Side-chain substitutions in a minibinder against Q56419

The site on this target, the protein with UniProt accession Q56419, poses a mixed chemical problem. Its helices and loops place nonpolar side chains among arginines, histidines and backbone polar groups, so a binder must cover greasy surface while compensating for any polar group it takes away from water. The binder here has 85 residues arranged in three helices. All structures and outcomes described are computed predictions, and none comes from an experiment.

Target sequence: MEGRTLEEVQEEVFKRHGVLVPKKELEDLAKALEEAGLLLTEKVEARLKEEEEKLKRERPMRLAGLSYPEGEREARAFLEAFRASYPGEGEEARVLLMPHLEPSRVPEVYGAALAALEKTPPPERIYLVGVAHRPLKEKAAALPVPFQTPFGPALPDLPALQALDALLPFELFNTPLAFREEHSLELPLFFLKGRFPEARVLPLLVARRSPELGEALKVVLRDFPGLLVLAVDLSHVGPRFGDTPLTRTLAEEARRRDLGFLERLAEGEPEAALAFLGANPTRIDGVEVVASLLPLLRERKGKVLAHRLDLEAPTLSAVGAGTLVL

Starting binder sequence: SPEALEFLKLFIEYKKREIAEVKKALKEGDPEKLEEKLKELERLVEGLLKAVLLKKGDPEALKKLAEEIEKLKEEIEKLKKELEK

Here is the predicted structure of the unmutated complex.
Amino acid sequence: MEGRTLEEVQEEVFKRHGVLVPKKELEDLAKALEEAGLLLTEKVEARLKEEEEKLKRERPMRLAGLSYPEGEREARAFLEAFRASYPGEGEEARVLLMPHLEPSRVPEVYGAALAALEKTPPPERIYLVGVAHRPLKEKAAALPVPFQTPFGPALPDLPALQALDALLPFELFNTPLAFREEHSLELPLFFLKGRFPEARVLPLLVARRSPELGEALKVVLRDFPGLLVLAVDLSHVGPRFGDTPLTRTLAEEARRRDLGFLERLAEGEPEAALAFLGANPTRIDGVEVVASLLPLLRERKGKVLAHRLDLEAPTLSAVGAGTLVL
Amino acid sequence: SPEALEFLKLFIEYKKREIAEVKKALKEGDPEKLEEKLKELERLVEGLLKAVLLKKGDPEALKKLAEEIEKLKEEIEKLKKELEK
């Protein structure tokens, strides 16, 4: 693990912002940041306690008016527009893989998820498994509170969550604040709650591979049947993700990797899907979720309904999104 | 802000160098002085992880930042165990 010299920091600031900062100022600024970090820790601790108290009761919408409409009527029209963007028929899902990428960027991929939900009997509960974008104290976490949506609160399935917690070698309710800004639950939940207004939810995040989570969920699902949703994006390519600029060749490779991954999952072969990916600087977002949930994915056959590699021209980057039913 | 997040990334790279220097010094340095240095670094890294929990911004950039900070935390913990021997 190599770090940078102050000279390298100075050079990077100049390259990015056109400002040559003397080495002494960088040293003073670094020292000031260390001192502010200690003070920020006390202020951060106070802020953390305040935000945790709010999250003991509910998880508010963070993306209403930004990624989806705030009002219920407009939200229902939004759902119907997304369904219409996918001309195909869905299939019944016991397991649904869907994206958490900004919905307006991949409307037909979300539309395919809605088509699958149309064919799916209303479940008693939804196991919603997203990707943690902030640190968790453990490999995985849940938040056992209502999540607000324009369609009303998505209520937690407390008995199923408690059963899951009891089976894990770590406390499941371990990092409430990681849920505060977590779009990988909020964006899919909008679509799920809009279609299944009576379903309770188990809102789960995975930060690192947890085989224990998959084994525990297999047991819990027997006693508390429901719909399993993997809310994951696929390939992340380009400079926004620390890679080289996207080219046509790299985009085609990412598309082939996404589809090869999804197709192997659709054949009930999740280990083969993971092996297919191999070591690569371009990674699929959902790898940790799939690797955690292997017992729930084995021998489940299904179908890839949609895929898009969403191009971000300004950043020379792309994100893959797909819809898979098992 | 984008500039603040970028500066934080560069600050983390600077701290990686300090950790590497502690690692190099394990065999030859004063164990009590090295232990104090590691404890200070651990507190700063924990503070950074807590700050990321509250930070707004690009979720993918924050995820990568958190992963880099977790690597620092793991390296510090490893070095502390080596020093306790």
């Amino acid at each position: 693990m190599e770090g940078r010299t102050l000279e390298e920091v100075q050079e990077e600031v100049f390259k990015r912002h056109g400002v040559l900062v003397p080495k002494k100022e960088l040293e003073d600024l670094a020292k000031a940041l260390e001192e502010a970090g200690l003070l920020l820790t006390e202020k951060v601790e106070a802020r953390l306690k305040e935000e945790e108290e709010k999250l003991k009761r509910e998880r508010p919408m963070r993306l209403a008016g930004l990624s989806y409409p705030e009002g219920e009527r407009e939200a229902r029209a939004f759902l119907e527009a997304f369904r219409a963007s996918y001309p195909g028929e869905g299939e019944e899902a016991r397991v649904l893989l869907m994206p958490h990428l900004e919905p307006s960027r991949v409307p037909e991929v979300y539309g395919a998820a809605l088509a699958a939900l149309e064919k799916t009997p209303p479940p008693e509960r939804i196991y919603l498994v997203g990707v943690a974008h902030r640190p968790l104290k453990e490999k995985a976490a849940a938040l056992p509170v209502p999540f607000q949506t324009p369609f009303g609160p998505a209520l937690p399935d407390l008995p199923a969550l408690q059963a899951l917690d009891a089976l894990l070698p770590f406390e499941l309710f371990n990092t409430p604040l990681a849920f505060r800004e977590e779009h990988s639950l909020e964006l899919p939940l909008f679509f799920l709650k809009g279609r299944f207004p009576e379903a309770r939810v188990l809102p789960l995040l995975v930060a690192r591979r947890s085989p224990e989570l998959g084994e525990a969920l297999k047991v819990v699902l027997r006693d508390f049947p429901g719909l399993l949703v993997l809310a994951v994006d696929l390939s992340h390519v380009g400079p926004r993700f620390g890679d080289t600029p996207l080219t046509r060749t790299l985009a085609e490779e990412a598309r082939r990797r996404d589809l090869g991954f999804l197709e192997r999952l659709a054949e009930g072969e999740p280990e083969a899907a993971l092996a297919f990916l191999g070591a690569n600087p371009t990674r699929i977002d959902g790898v940790e979720v799939v690797a955690s949930l292997l017992p729930l994915l084995r021998e489940r056959k299904g179908k890839v309904l949609a895929h898009r590699l969403d191009l971000e021209a300004p950043t020379l980057s792309a994100v893959g999104a797909g819809t898979l039913v098992l | 802000s984008p500039e603040a997040l970028e500066f934080l990334k560069l600050f983390i790279e600077y701290k990686k160098r300090e950790i590497a220097e502690v690692k190099k010094a394990l065999k030859e340095g004063d164990p009590e002085k090295l232990e104090e240095k590691l404890k200070e670094l651990e507190r700063l890294v924990e503070g950074l992880l807590k700050a990321v929990l509250l930070k707004k911004g690009d979720p993918e950039a924050l995820k990568k930042l958190a992963e880099e900070i977790e690597k620092l935390k793991e390296e510090i913990e490893k070095l502390k165990k080596e020093l306790e021997k």

Each step modifies the template, meaning the best design so far, and is judged against it. The first template is the starting binder, which cannot be placed reliably on the target.

Step 1. Leu49Glu is predicted to weaken affinity for the target. In the binder's second helix, a nonpolar side chain gives way to a carboxylate, which is costly to remove from water. Neither version has a dependable placement, so no contacts explain the loss. The template keeps Leu49.

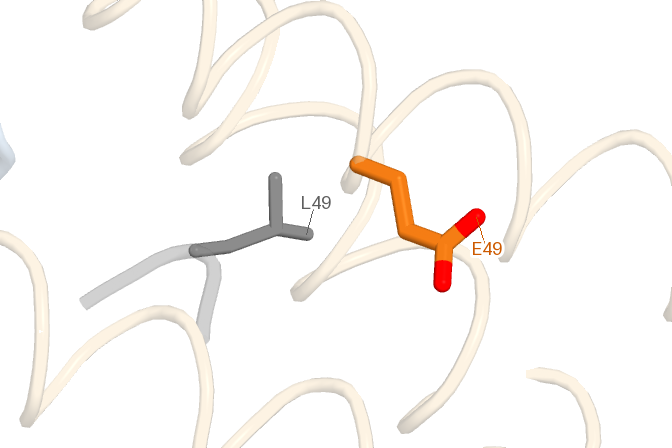
Leu49Glu, with the old binder laid onto the new pose, the old side chain gray and the new one orange; target residues, blue in close-ups, are too distant to be drawn here. The close-ups each come from a single predicted structure, whose polar contacts are dashed; some don't hold up in repeat predictions, and the text doesn't count them.

Step 2. As far as predicted binding goes, Phe11Trp is neutral. Tryptophan offers the first helix a larger ring system and a hydrogen-bond donor, but the binder's position on the target remains uncertain. Phe11 stays.

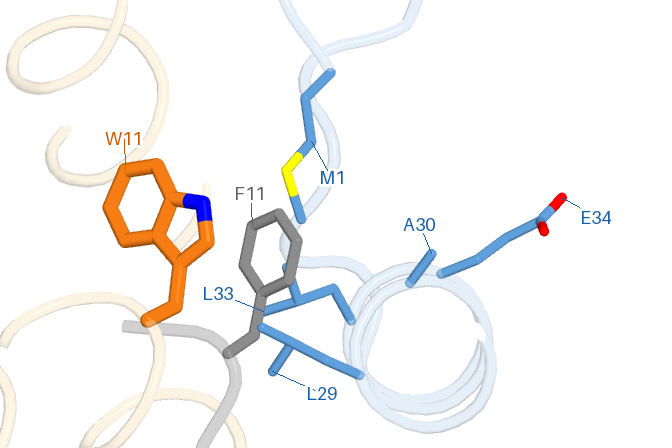
Phe11Trp with target residues Met1, Leu29, Ala30, Leu33 and Glu34.

Step 3. Scoring Leu49Phe suggests far better binding to the target. The binder now adopts a well-defined pose, with Phe49 resting against the target's loop residues Pro135, Leu136 and Lys137. A broad aromatic face plausibly covers the proline ring and neighbouring aliphatic atoms better than leucine can. A preference for nonpolar surface here would also fit the poorer result with glutamate. Phe49 enters the template.

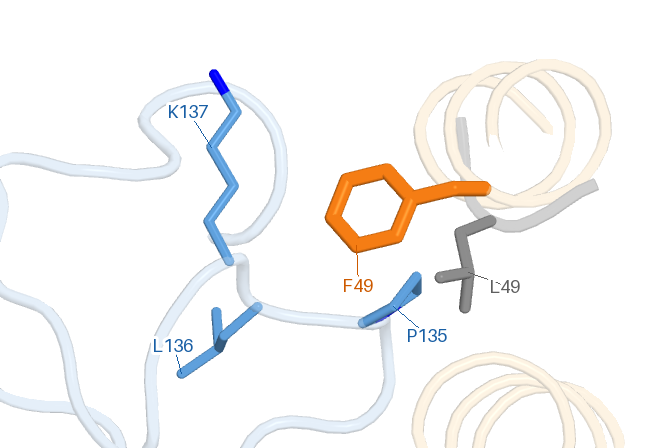
Leu49Phe with target residues Pro135, Leu136 and Lys137.

Step 4. Glu67His leaves predicted affinity about as it is. Glu67, in the third helix, forms a salt bridge with target Arg283, whereas histidine finds no lasting partner. The pose shifts, bringing binder Phe7 and Phe11 against target Val9, and Phe11 against target Arg4 as well. Either these contacts offset the lost bridge or the bridge contributes little. The template is unchanged.

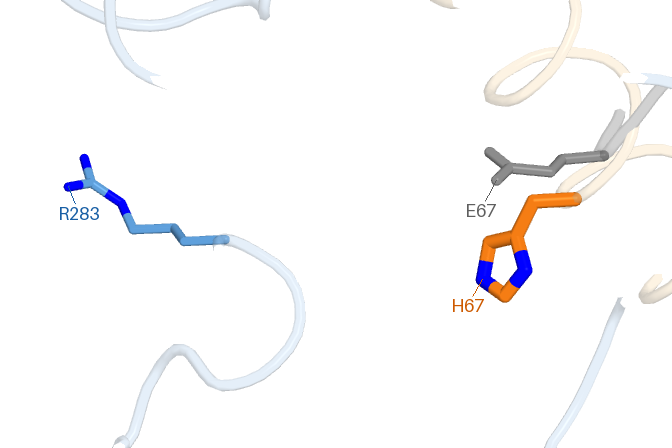
Glu67His with target residue Arg283.

Step 5. For modelled binding, Lys56Tyr is strongly detrimental. Lys56 lies in the loop between the second and third helices and only grazes target Arg134, Arg180 and Glu181. With tyrosine there, the binder loses its defined placement. Such light contacts do not explain so large an effect, although a bulky ring may fit this turn less easily than a flexible, charged chain. Lys56 is retained.

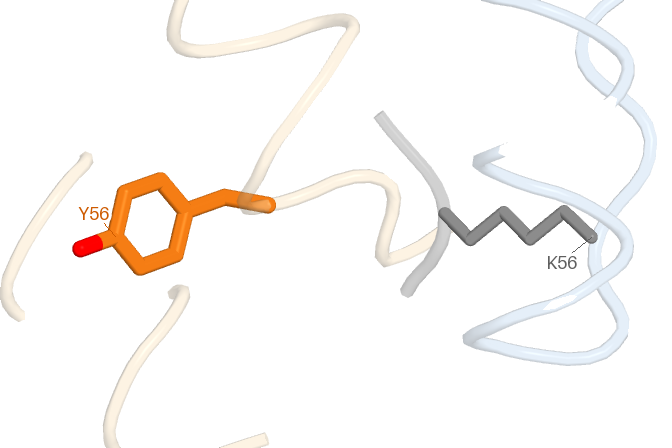
Lys56Tyr, with the old binder laid onto the new pose and no target residue near enough to draw.

Step 6. Scoring Leu54Tyr suggests much poorer binding. Leu54, at the end of the second helix, nestles against target Leu48, while the tyrosine variant cannot be positioned with confidence. This leucine pairing may leave too little room for a longer, rigid side chain with a polar tip. The template keeps Leu54.

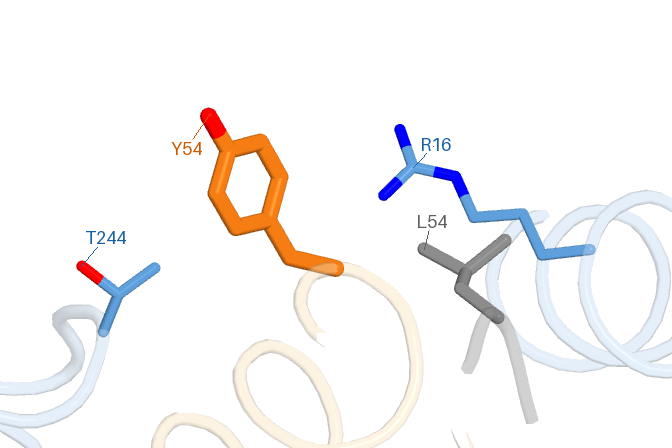
Leu54Tyr, with the old binder laid onto the new pose and target residues Arg16 and Thr244 drawn.

Step 7. Glu67Arg improves predicted affinity. The salt bridge to target Arg283 is lost, but arginine hydrogen-bonds to the backbone of target Ala132 and Arg134 and lies against Ala207. Binder Leu53 also gains contact with target Pro135. Since histidine is neutral in effect here, removing the acid is probably not enough. Arginine's reach and hydrogen-bond donors seem to supply the benefit, despite the nearby positive charge of target Arg208. Arg67 joins Phe49 in the template.

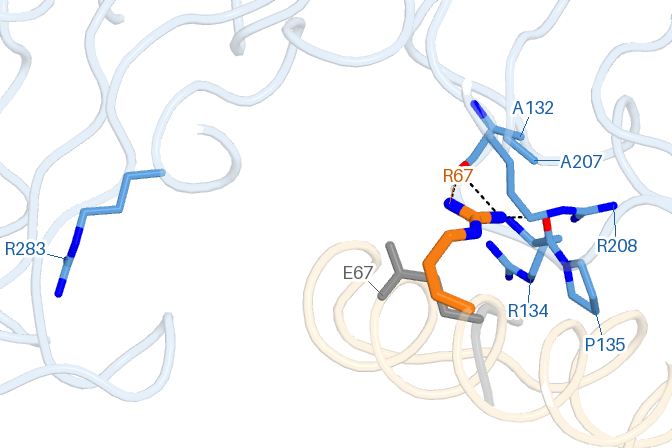
Glu67Arg with target residues Ala132, Arg134, Pro135, Ala207, Arg208 and Arg283.

Step 8. As far as computed binding goes, Lys15Met/Ala66Met is highly detrimental. Position 15, in the first helix, has no persistent target contact in either form. Met66, in the third, touches target Arg134 and Pro135 as alanine does, but the pose moves. Binder Glu6 gains a salt bridge to target Arg16 and binder Phe11 meets target Glu2, while Phe49 loses target Leu136, Lys137 and Thr175. Extra bulk at position 66 might lever the binder off the loop, though neither substitution is tested alone. Both are dropped.

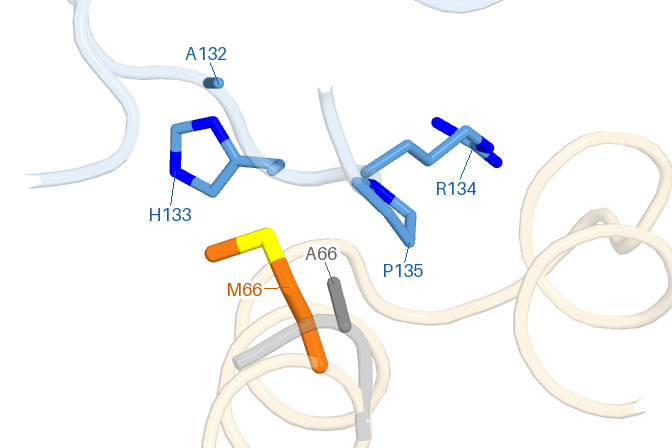
Ala66Met with target residues Ala132, His133, Arg134 and Pro135.

Step 9. Scoring Leu53Glu points to far poorer binding. Leu53, in the second helix, covers a largely nonpolar patch formed by target Pro135, Thr175, Leu177 and Ala178. With glutamate, no reliable binding pose emerges, probably because that patch offers little to compensate a buried charge. Leu53 stays.

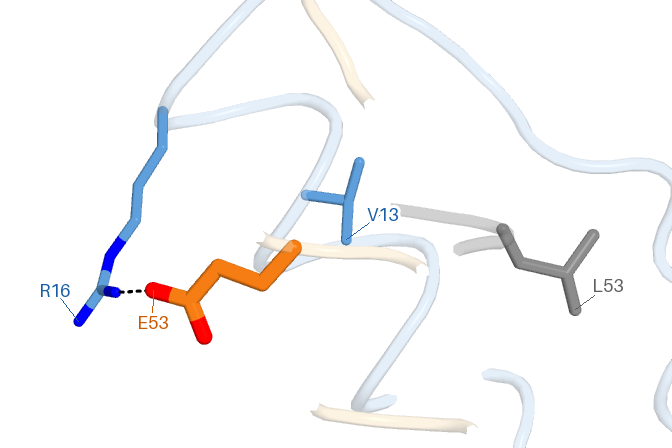
Leu53Glu, with the old binder laid onto the new pose and target residues Val13 and Arg16 drawn.

Step 10. Asp58Val is expected to weaken affinity greatly. Asp58, in the binder loop leading into the third helix, makes a salt bridge with target Arg240, and the valine variant has no settled placement. Losing the charge pair is one likely cause. Aspartate also often stabilizes the start of a helix, a job valine does poorly. Asp58 is retained.

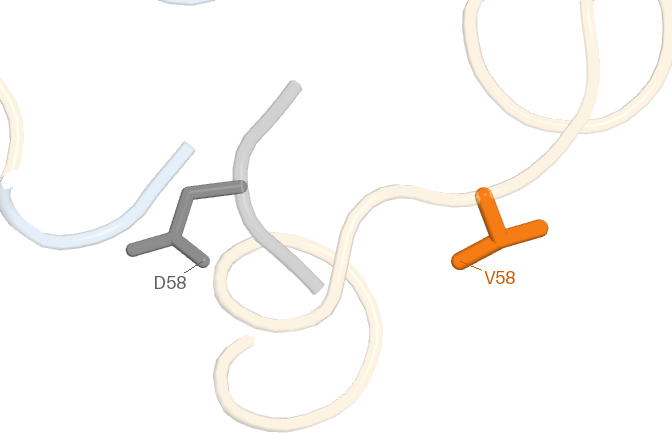
Asp58Val, with the old binder laid onto the new pose and no target residue close enough to show.

Step 11. In terms of predicted binding, Ala4Phe/Lys64Phe is neutral. In the first helix, Phe4 reaches target Ala32 and Ala36, where alanine has no stable contact. In the third, Phe64 gives up lysine's hydrogen bond to the backbone of target Phe241 and finds no replacement. Binder Lys56 settles against target Glu181 but nears the like charge of target Arg62, while binder Arg67 is no longer close to target Arg208. Gains and losses may cancel, and neither substitution is carried forward.

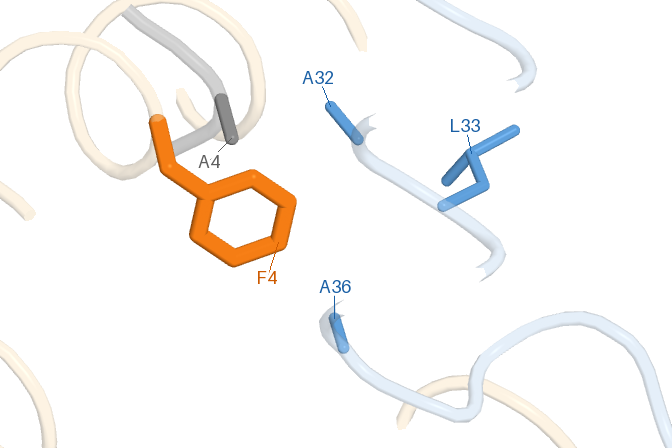
Ala4Phe with target residues Ala32, Leu33 and Ala36.

Step 12. Scoring Lys15Leu/Lys55Ala suggests better binding. Position 15 still has no consistent partner on the target. In the binder's loop, Ala55 preserves the backbone hydrogen bond to target Arg134 and adds contact with target Leu38, while the backbone of binder Leu53 gains its own bond to Arg134. A methyl group may let the loop sit more snugly, and Leu15 may stabilize the helical bundle, but their contributions cannot be separated. Both enter the template.

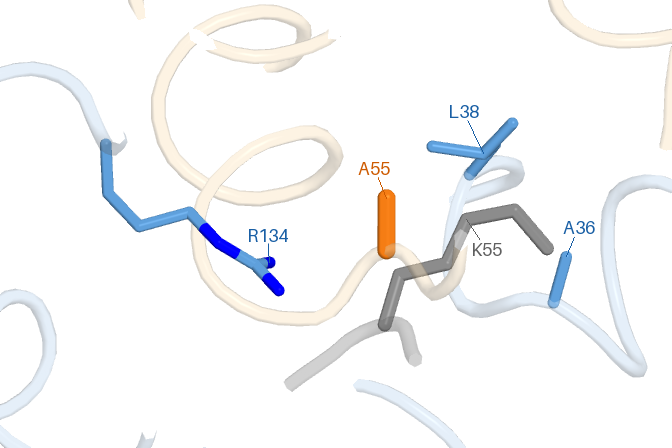
Lys55Ala with target residues Ala36, Leu38 and Arg134.

Step 13. Lys63Arg weakens modelled affinity. In the third helix, both residues lie against target Val131 and His133, share a backbone-to-backbone hydrogen bond with His133 and form a salt bridge with Asp285. Arginine adds a bond to the Asp285 backbone, and binder Arg43 and Leu44 pick up target Glu2 and Met1, respectively. However, binder Phe7 loses target Leu29, and Leu53 loses its contact with target Pro135 and its bond to Arg134. Accommodating the larger group apparently costs more elsewhere than it gains locally. Lys63 stays.

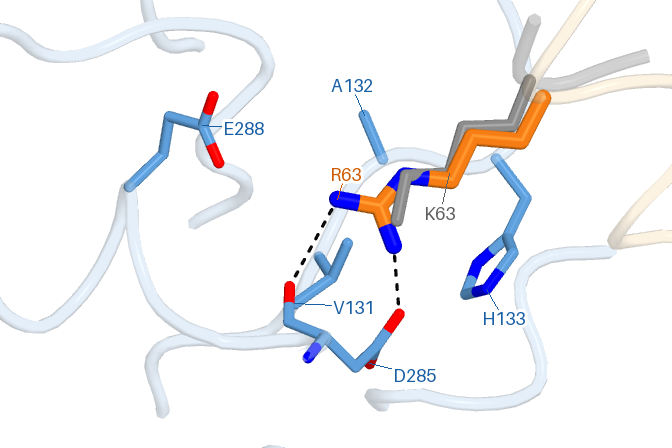
Lys63Arg with target residues Val131, Ala132, His133, Asp285 and Glu288.

Step 14. As far as predicted binding goes, Glu70Gln is slightly detrimental. Glu70, in the third helix, touches target Pro135, hydrogen-bonds to the Leu136 backbone and forms a salt bridge with Arg208. Glutamine engages only Arg208, through packing and a hydrogen bond. Binder Phe49 loses target Thr175, and Arg67 loses its bonds to the target backbone. New hydrogen bonds from the backbones of binder Leu54 and Ala55 to target Arg47 and Ala36, respectively, may soften the penalty. The template keeps Glu70.

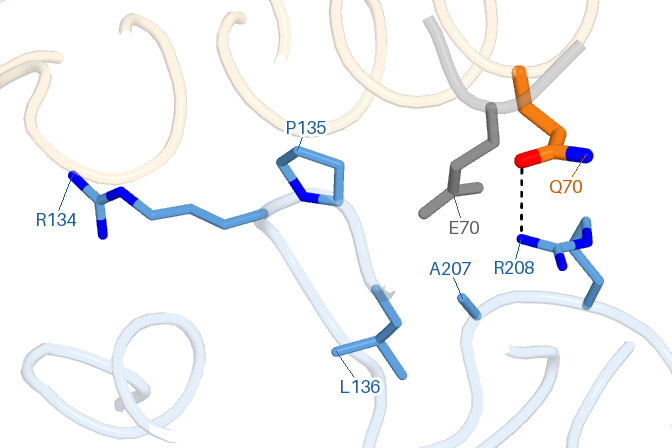
Glu70Gln with target residues Arg134, Pro135, Leu136, Ala207 and Arg208.

The best design in the series is the template from step 12, carrying Lys15Leu/Leu49Phe/Lys55Ala/Glu67Arg. It ranks far above the starting binder and has a confidently predicted interface.

Final binder sequence: SPEALEFLKLFIEYLKREIAEVKKALKEGDPEKLEEKLKELERLVEGLFKAVLLAKGDPEALKKLAREIEKLKEEIEKLKKELEK

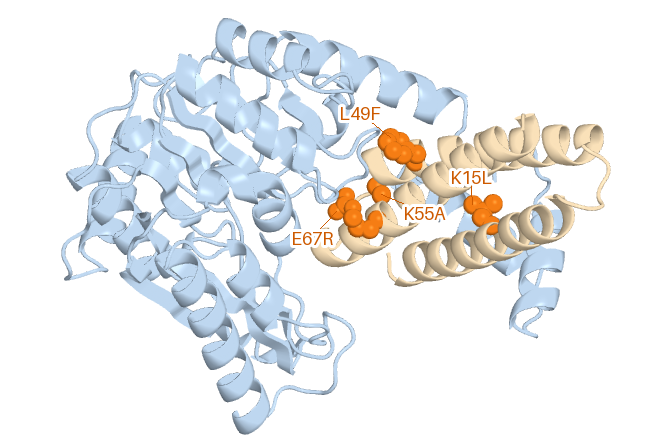
The whole final complex, with the target pale blue, the binder pale orange and side chains that differ from the start as orange spheres.

The predictions favor a binder that grips the target loop from Ala132 to Lys137 with both nonpolar and polar groups. The second helix supplies an aromatic ring at position 49 and a nonpolar leucine at 53, with Leu54 meeting target Leu48. The third supplies a long hydrogen-bond donor in Arg67, lysine in preference to arginine at 63 and, by a small margin, an acid at 70. Between these helices, Asp58 pairs with target Arg240, and Ala55 is favored when accompanied by Leu15. Binder Phe7 and Leu8 extend the nonpolar contact to target Leu29, Leu33 and Leu38, although neither is varied here.

The predictions disfavor glutamate at binder positions 49 and 53, tyrosine at 54 and 56, valine at 58 and possibly added bulk at 66. Extra contacts elsewhere do not appear to repay a looser hold on the target's loop.